# Nanobody designs against a zinc-binding CMP/dCMP deaminase

Target sequence: METDTGFKAALEEAQKGSDEGGVPIGAALVAADGKVLGRGHNMRIQKSSATLHAEISALENAGRLSAASYRGATMYTTLSPCDMCTGACIMYKIKRVVIGMILPAFSLLPC

Starting nanobody, numbered sequentially like the target: QVQLQESGGGLVQPGGSLRLSCAASGTTLFTYGNGWYRQAPGKERELVASIWIYGITLYAESVEGRFTISRDNVKNTLYLQMNSLKPEDTAMYYCRDLIYNSWGQGTQVTVSS

Modelled complex:
């Protein structure tokens, strides 16, 4: 059930991003005990930012947490992370990433 | 590109039920995320319900427990089952495909005595 809660949070963010007129991609960082540490969505359109992807938004919205807080955490994302977002997860030592869909969805989205 | 057509709206008494349908054509893509939205006169368009990958659904608080969104990928059709309708549900209802950002023309739902 941990997967359902974190993944639902990521989907809620994807919905929010879409309703703001942005790219419908969301993410949520969930602690080992199931608590949502941070969540966010792609802000490319909203903030004119090529790098503020859903995963990056979730990490920033979690704030500055102790290293122990990230231990055993899971990053939920509605679409597979790019190399930048994967690198961010590595830097934070987040070893588990749950991905909703793996496809070239960006080729179908208006940019 | 996806073309969307809603149907199933109408006039109904409070407490009644309606089932809205949204037929998609062009390409077959109700896989990532689809939603129903509504707009009452003088109000902003609001999300009613959405259905995402793996059949995961999201509902506005005002309709949770009364409305059910579903999707038939064989028929390429999105549905909204609306039960226990209230006058506050009166609105033009639109379907939307989130990946193509496509909208239908809308179907009117009117709930009155």
């Amino acid at each position: 059930m941990e997967t359902d809660t974190g993944f639902k949070a990521a989907l809620e963010e994807a919905q929010k991003g879409s309703d703001e007129g942005g790219v419908p991609i969301g993410a949520a960082l969930v602690a080992a005990d199931g608590k949502v540490l941070g969540r966010g969505h792609n802000m490319r359109i909203q903030k004119s930012s090529a790098t503020l992807h859903a995963e990056i938004s979730a990490l920033e919205n979690a704030g500055r947490l102790s290293a122990a807080s990230y231990r055993g955490a899971t990053m939920y994302t509605t679409l597979s992370p790019c190399d930048m977002c994967t690198g961010a997860c590595i830097m934070y030592k987040i070893k588990r990433v749950v991905i909703g869909m793996i496809l070239p969805a960006f080729s179908l989205l208006p940019c | 590109q996806v073309q969307l057509q809603e149907s199933g709206g109408g006039l109904v008494q409070p407490g009644g039920s309606l089932r809205l349908s949204c037929a998609a054509s062009g390409t077959t893509l109700f896989t990532y995320g689809n939603g129903w939205y509504r707009q009452a006169p003088g109000k902003e368009r609001e999300l009613v319900a959405s259905i995402w990958i793996y059949g995961i659904t999201l509902y506005a608080e005002s309709v949770e427990g009364r409305f059910t969104i579903s999707r038939d990928n064989v028929k390429n059709t999105l549905y909204l089952q609306m039960n226990s309708l209230k006058p506050e549900d009166t609105a033009m209802y639109y379907c939307r495909d989130l990946i193509y950002n496509s909208w239908g023309q809308g179907t009117q739902v009117t709930v009155s005595s």

All structures and binding effects here were predicted by computation, and none was measured experimentally.

## CDR2 and the target helix

The first design made four swaps: S to T at position 50, W to F at 52, L to I at 58 and L to N at 98. S50 had hydrogen-bonded to target Q15, W52 lay against target L11, A14 and Q15, L58 met target E12 and Q15, and L98 grazed target S18 and P24. Predicted affinity fell. No reliable pose emerged, and no single swap could be blamed.

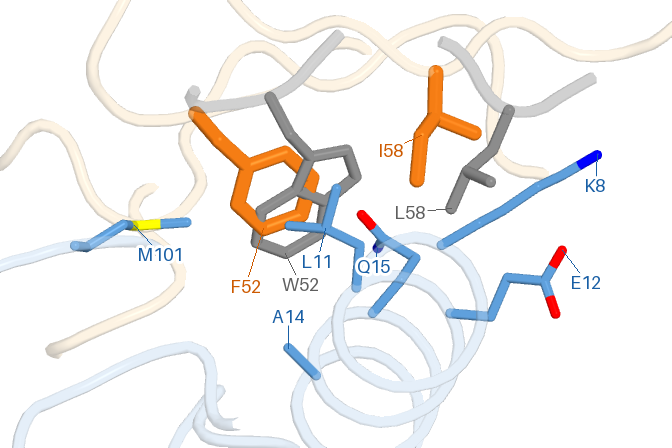
L to I at 58 and W to F at 52 near target L11, E12, A14 and Q15, with old side chains gray, new ones orange and target residues blue. Here and below, any dashes link polar atoms that lie close in one sampled model; the discussion ignores those that don't recur across predictions.

Next came F to H at position 30, which had no stable contact, and L to Y at position 98, beside target S18 and P24. Predicted affinity rose sharply, making this the current lead. H30 reached target M101, while Y98 packed against S18 and P24 and hydrogen-bonded to target Q15. Either swap could have supplied the gain.

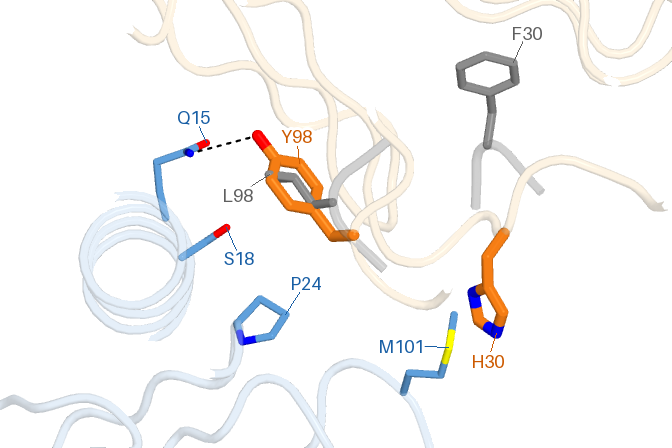
L to Y at 98 and F to H at 30, with target Q15, S18, P24 and M101.

W to I at position 52 replaced a ring that covered target L11, A14 and Q15 and, in the lead, hydrogen-bonded to Q15. The design ranked far lower and had no dependable pose. Isoleucine probably could not cover the helix as the broad indole did, and its side chain cannot hydrogen-bond.

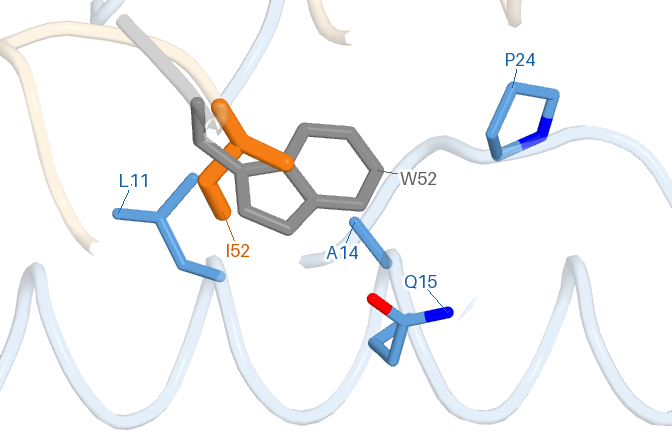
W to I at 52, overlaid on the lead's pose, with target L11, A14, Q15 and P24.

I to M at position 53 changed a residue nestled among target F7, L11, G100 and M101. Predicted affinity increased, and this became the current lead. M53 kept F7, G100 and M101 but lost L11, while binder I56 gained target T3. The flexible, unbranched chain may have fitted this largely nonpolar patch better.

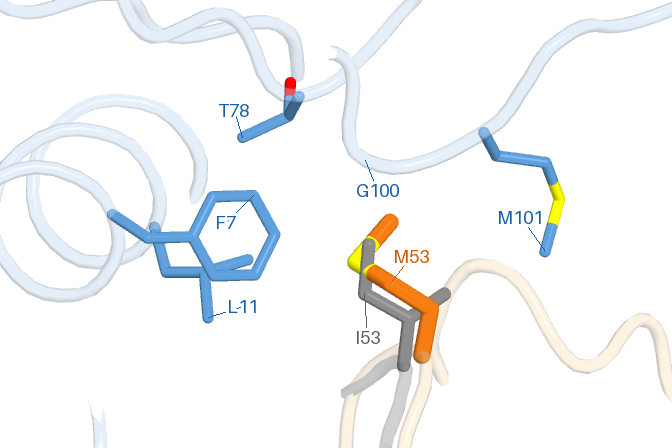
I to M at 53, with target F7, L11, T78, G100 and M101.

S to Y at position 50 was paired with L to W at position 58. The serine had bonded to target Q15, and the leucine rested on target K8, E12 and Q15. The pair was predicted to destabilize the complex severely, and the pose became uncertain. The large rings may have crowded the helix.

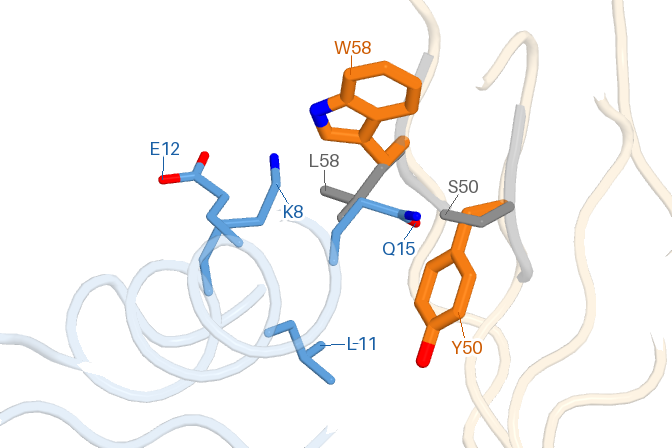
L to W at 58 and S to Y at 50, overlaid on the lead's pose, with target K8, L11, E12 and Q15.

## CDR1, CDR3 and the target loops

Another design combined Y to I at position 32, T to H at 57, Y to F at 98 and Y to L at 100. Y32 had sat among target P24, T78, L79, M101 and L109, hydrogen-bonding to T78 and the P24 backbone. T57 brushed target K8, Y98 bonded to target Q15, and Y100 touched target L108. Predicted affinity dropped steeply, with no trustworthy pose. Losing the well-embedded Y32 was a plausible cause, though it was not isolated.

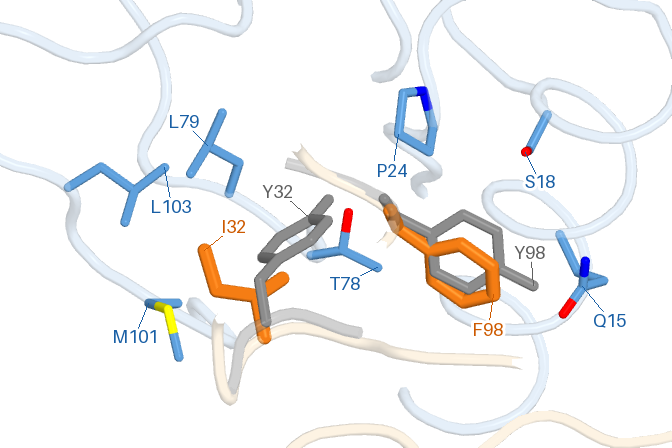
Y to I at 32 and Y to F at 98, overlaid on the lead's pose, with target Q15, P24, T78, L79 and M101.

Y to E at position 32, in that same pocket, came with T to A at 57, R to K at 96 and I to T at 99. Besides the light touch of T57 on target K8, R96 had bonded to target S18 and I99 leaned on target L109. This design ranked much lower and could not be placed reliably. Burying a charge among mostly nonpolar residues was probably costly.

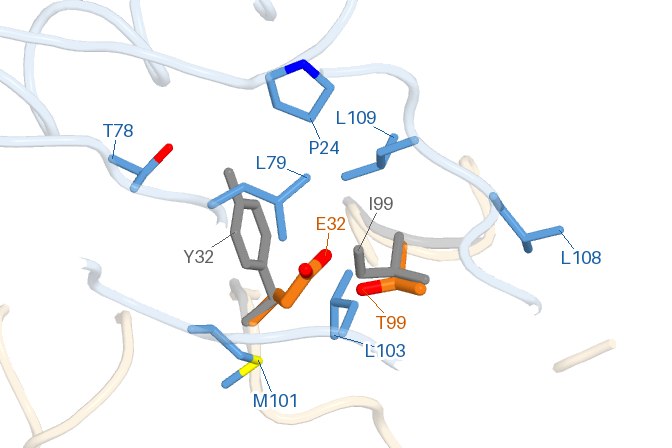
Y to E at 32 and I to T at 99, overlaid on the lead's pose, with target P24, T78, L79, M101 and L109.

The following design used Y to L at position 32, M to I at 53, T to N at 57 and I to L at 99. These altered the contacts with the target's P24 pocket, F7 patch, K8 and L109, respectively. The set was expected to hurt badly, and no clear pose was found. It both removed the hydroxyl of Y32 and undid the favorable methionine, so the costs may have added up.

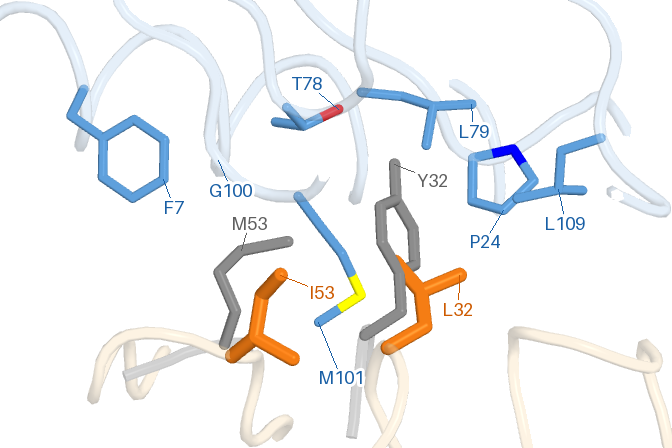
Y to L at 32 and M to I at 53, overlaid on the lead's pose, with target F7, P24, T78, L79 and M101.

G to D at position 55 and T to P at 57 were then combined with R to K at 96 and I to Y at 99. G55 had no lasting contact, T57 skimmed target K8, R96 bonded to target S18, and I99 met target L109. The design was predicted to stabilize the complex and became the current lead. D55 and P57 made no persistent contacts, and K96 kept the S18 bond. Y99 spread across target L103, S107, L108 and L109 and hydrogen-bonded to the L108 backbone. That wider reach was the likeliest source of the gain, although the swaps were not separated.

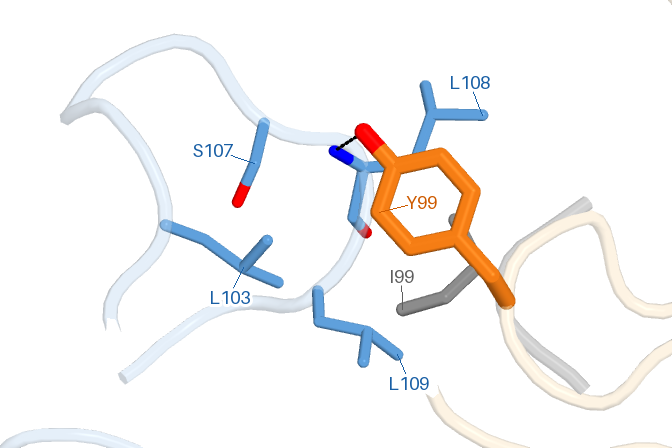
I to Y at 99, with target L103, S107, L108 and L109.

T to L at position 31 accompanied Y to W at 32, Y to H at 98 and Y to F at 99. T31 had grazed target M101, and the tyrosines bonded to target P24 and T78, Q15, and L108, respectively. Predicted affinity decreased greatly. L31 still only grazed M101. W32 kept the P24 bond and reached target I25 but lost T78 and L109, H98 bonded to target S18 instead of Q15, and F99 retained only L109. Aromatic rings alone apparently could not stand in for these tyrosines.

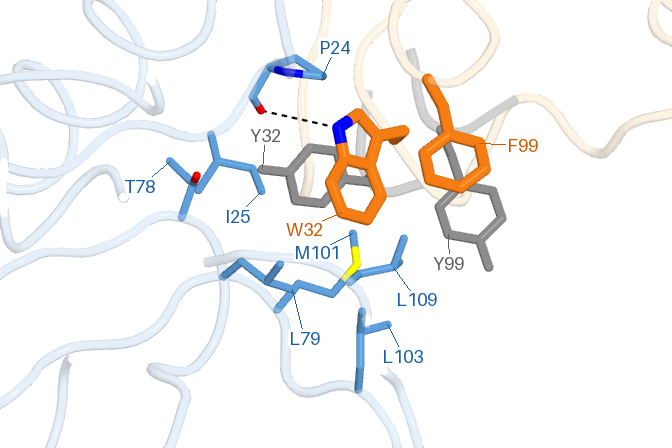
Y to W at 32 and Y to F at 99, with target P24, I25, T78, L79, L103 and L109.

The next swaps were T to Y at position 31, K to R at 96, Y to M at 99 and Y to R at 100. The old residues had skimmed target M101, bonded to target S18, covered the target's L103 to L109 loop and touched its L108, respectively. The design ranked lower. Y31 and binder H30 packed against M101, and R96 held the S18 bond. However, M99 kept only L103 and L109, and R100 had no steady partner, so losses along the loop probably outweighed the gains.

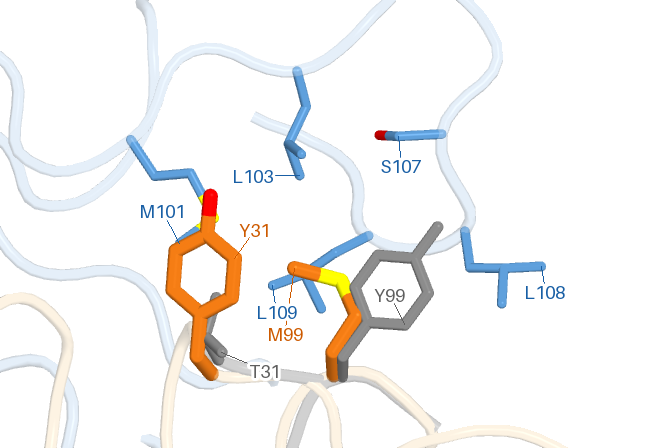
Y to M at 99 and T to Y at 31, with target M101, L103, S107, L108 and L109.

## Around target Q15 and P24

Y to L at position 98 replaced the side chain that bonded to target Q15 and lay against target S18 and P24. Predicted affinity was essentially unchanged, and the current lead was kept. L98 only brushed those residues, so the contacts did not explain the result. Tyrosine seemed dispensable here, which cautioned against crediting it with the earlier jump.

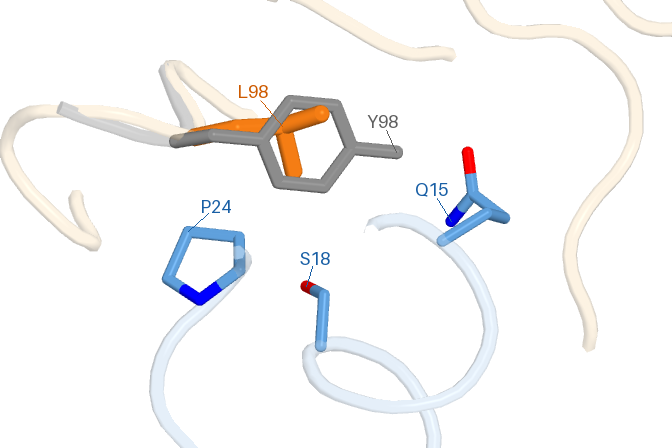
Y to L at 98, with target Q15, S18 and P24.

Y to D at position 98, beside target Q15, S18 and P24, was joined by Y to M at position 99, on the target's L103 to L109 loop. Predicted affinity fell sharply, leaving no credible pose. Since L98 had been tolerated and an earlier design with M99 had kept a pose, the short, charged aspartate may have added much of the damage.

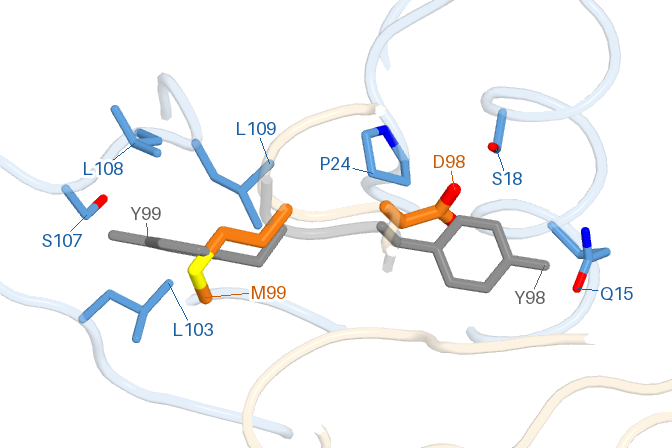
Y to M at 99 and Y to D at 98, overlaid on the lead's pose, with target Q15, S18, P24, L108 and L109.

Y to L at position 32, this time alone, changed the residue bonded to target P24 and T78. It was expected to hurt. L32 still packed against target L79, M101 and L109 but lost P24 and T78, while binder W52 picked up P24 and a bond to target Q15. Leucine seemed to satisfy only the nonpolar part of the pocket.

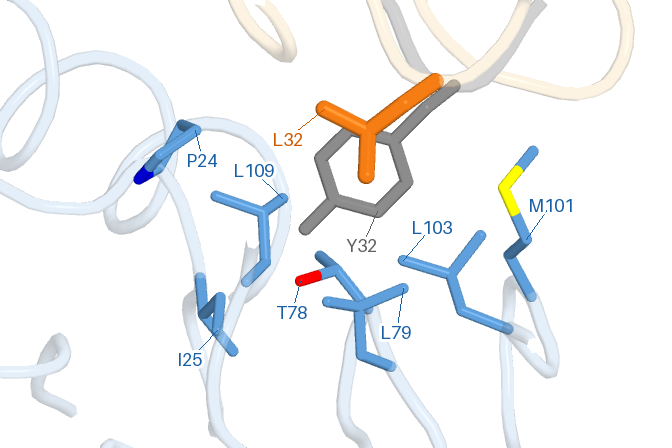
Y to L at 32, with target P24, T78, L79, M101 and L109.

A further design made T to M at position 31, I to W at 56, K to T at 96 and Y to S at 98. T31 had been at the edge of target M101, I56 lay on target T3, F7 and L11, K96 bonded to target S18, and Y98 to target Q15. It ranked far lower, without a convincing pose. Crowding at 56 or shortened reach at 96 and 98 could have been responsible.

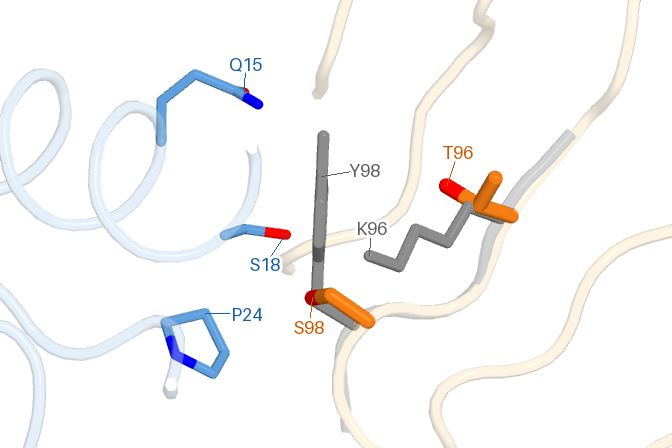
Y to S at 98 and K to T at 96, overlaid on the lead's pose, with target Q15, S18 and P24.

Y to Q at position 32 replaced the ring that filled the pocket between target P24, T78, L79, M101 and L109. Predicted affinity decreased steeply, and no reliable pose remained. Glutamine can hydrogen-bond but probably lacked the nonpolar bulk that leucine had partly supplied.

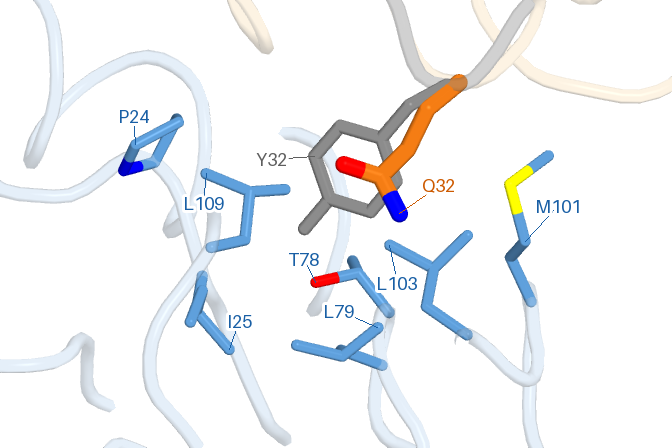
Y to Q at 32, overlaid on the lead's pose, with target P24, T78, L79, M101 and L109.

## The whole interface

The best design carried H30, M53, D55, P57, K96, Y98 and Y99. It ranked far higher than the start, and its interface was predicted with confidence.

Its sequence: QVQLQESGGGLVQPGGSLRLSCAASGTTLHTYGNGWYRQAPGKERELVASIWMYDIPLYAESVEGRFTISRDNVKNTLYLQMNSLKPEDTAMYYCKDYYYNSWGQGTQVTVSS

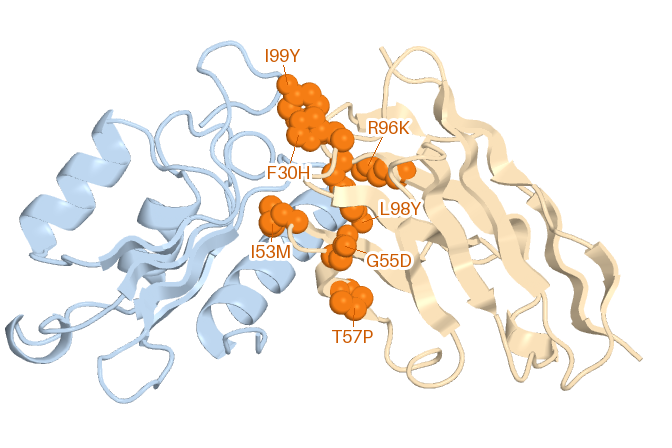
The final complex, with the target pale blue, the binder pale orange and side chains that differ from the start as orange spheres.

The predictions favored binder Y32 for the target's P24 and T78 pocket, where both nonpolar bulk and hydrogen bonding appeared to matter. They also favored W52 against the target helix and M53 beside target F7 and M101. Less directly, they supported Y99 and Y100 along the target's leucine-rich loop.

Binder Y37 and S50 supplied modelled hydrogen bonds to target Q15. Position 96 reached target S18 with either lysine or arginine, and position 98 accepted tyrosine or leucine. The predictions argued against replacing Y32 or shrinking W52. On the weaker evidence of combined swaps, they also disfavored bulky rings at 50, 56 and 58 and short polar side chains at 98.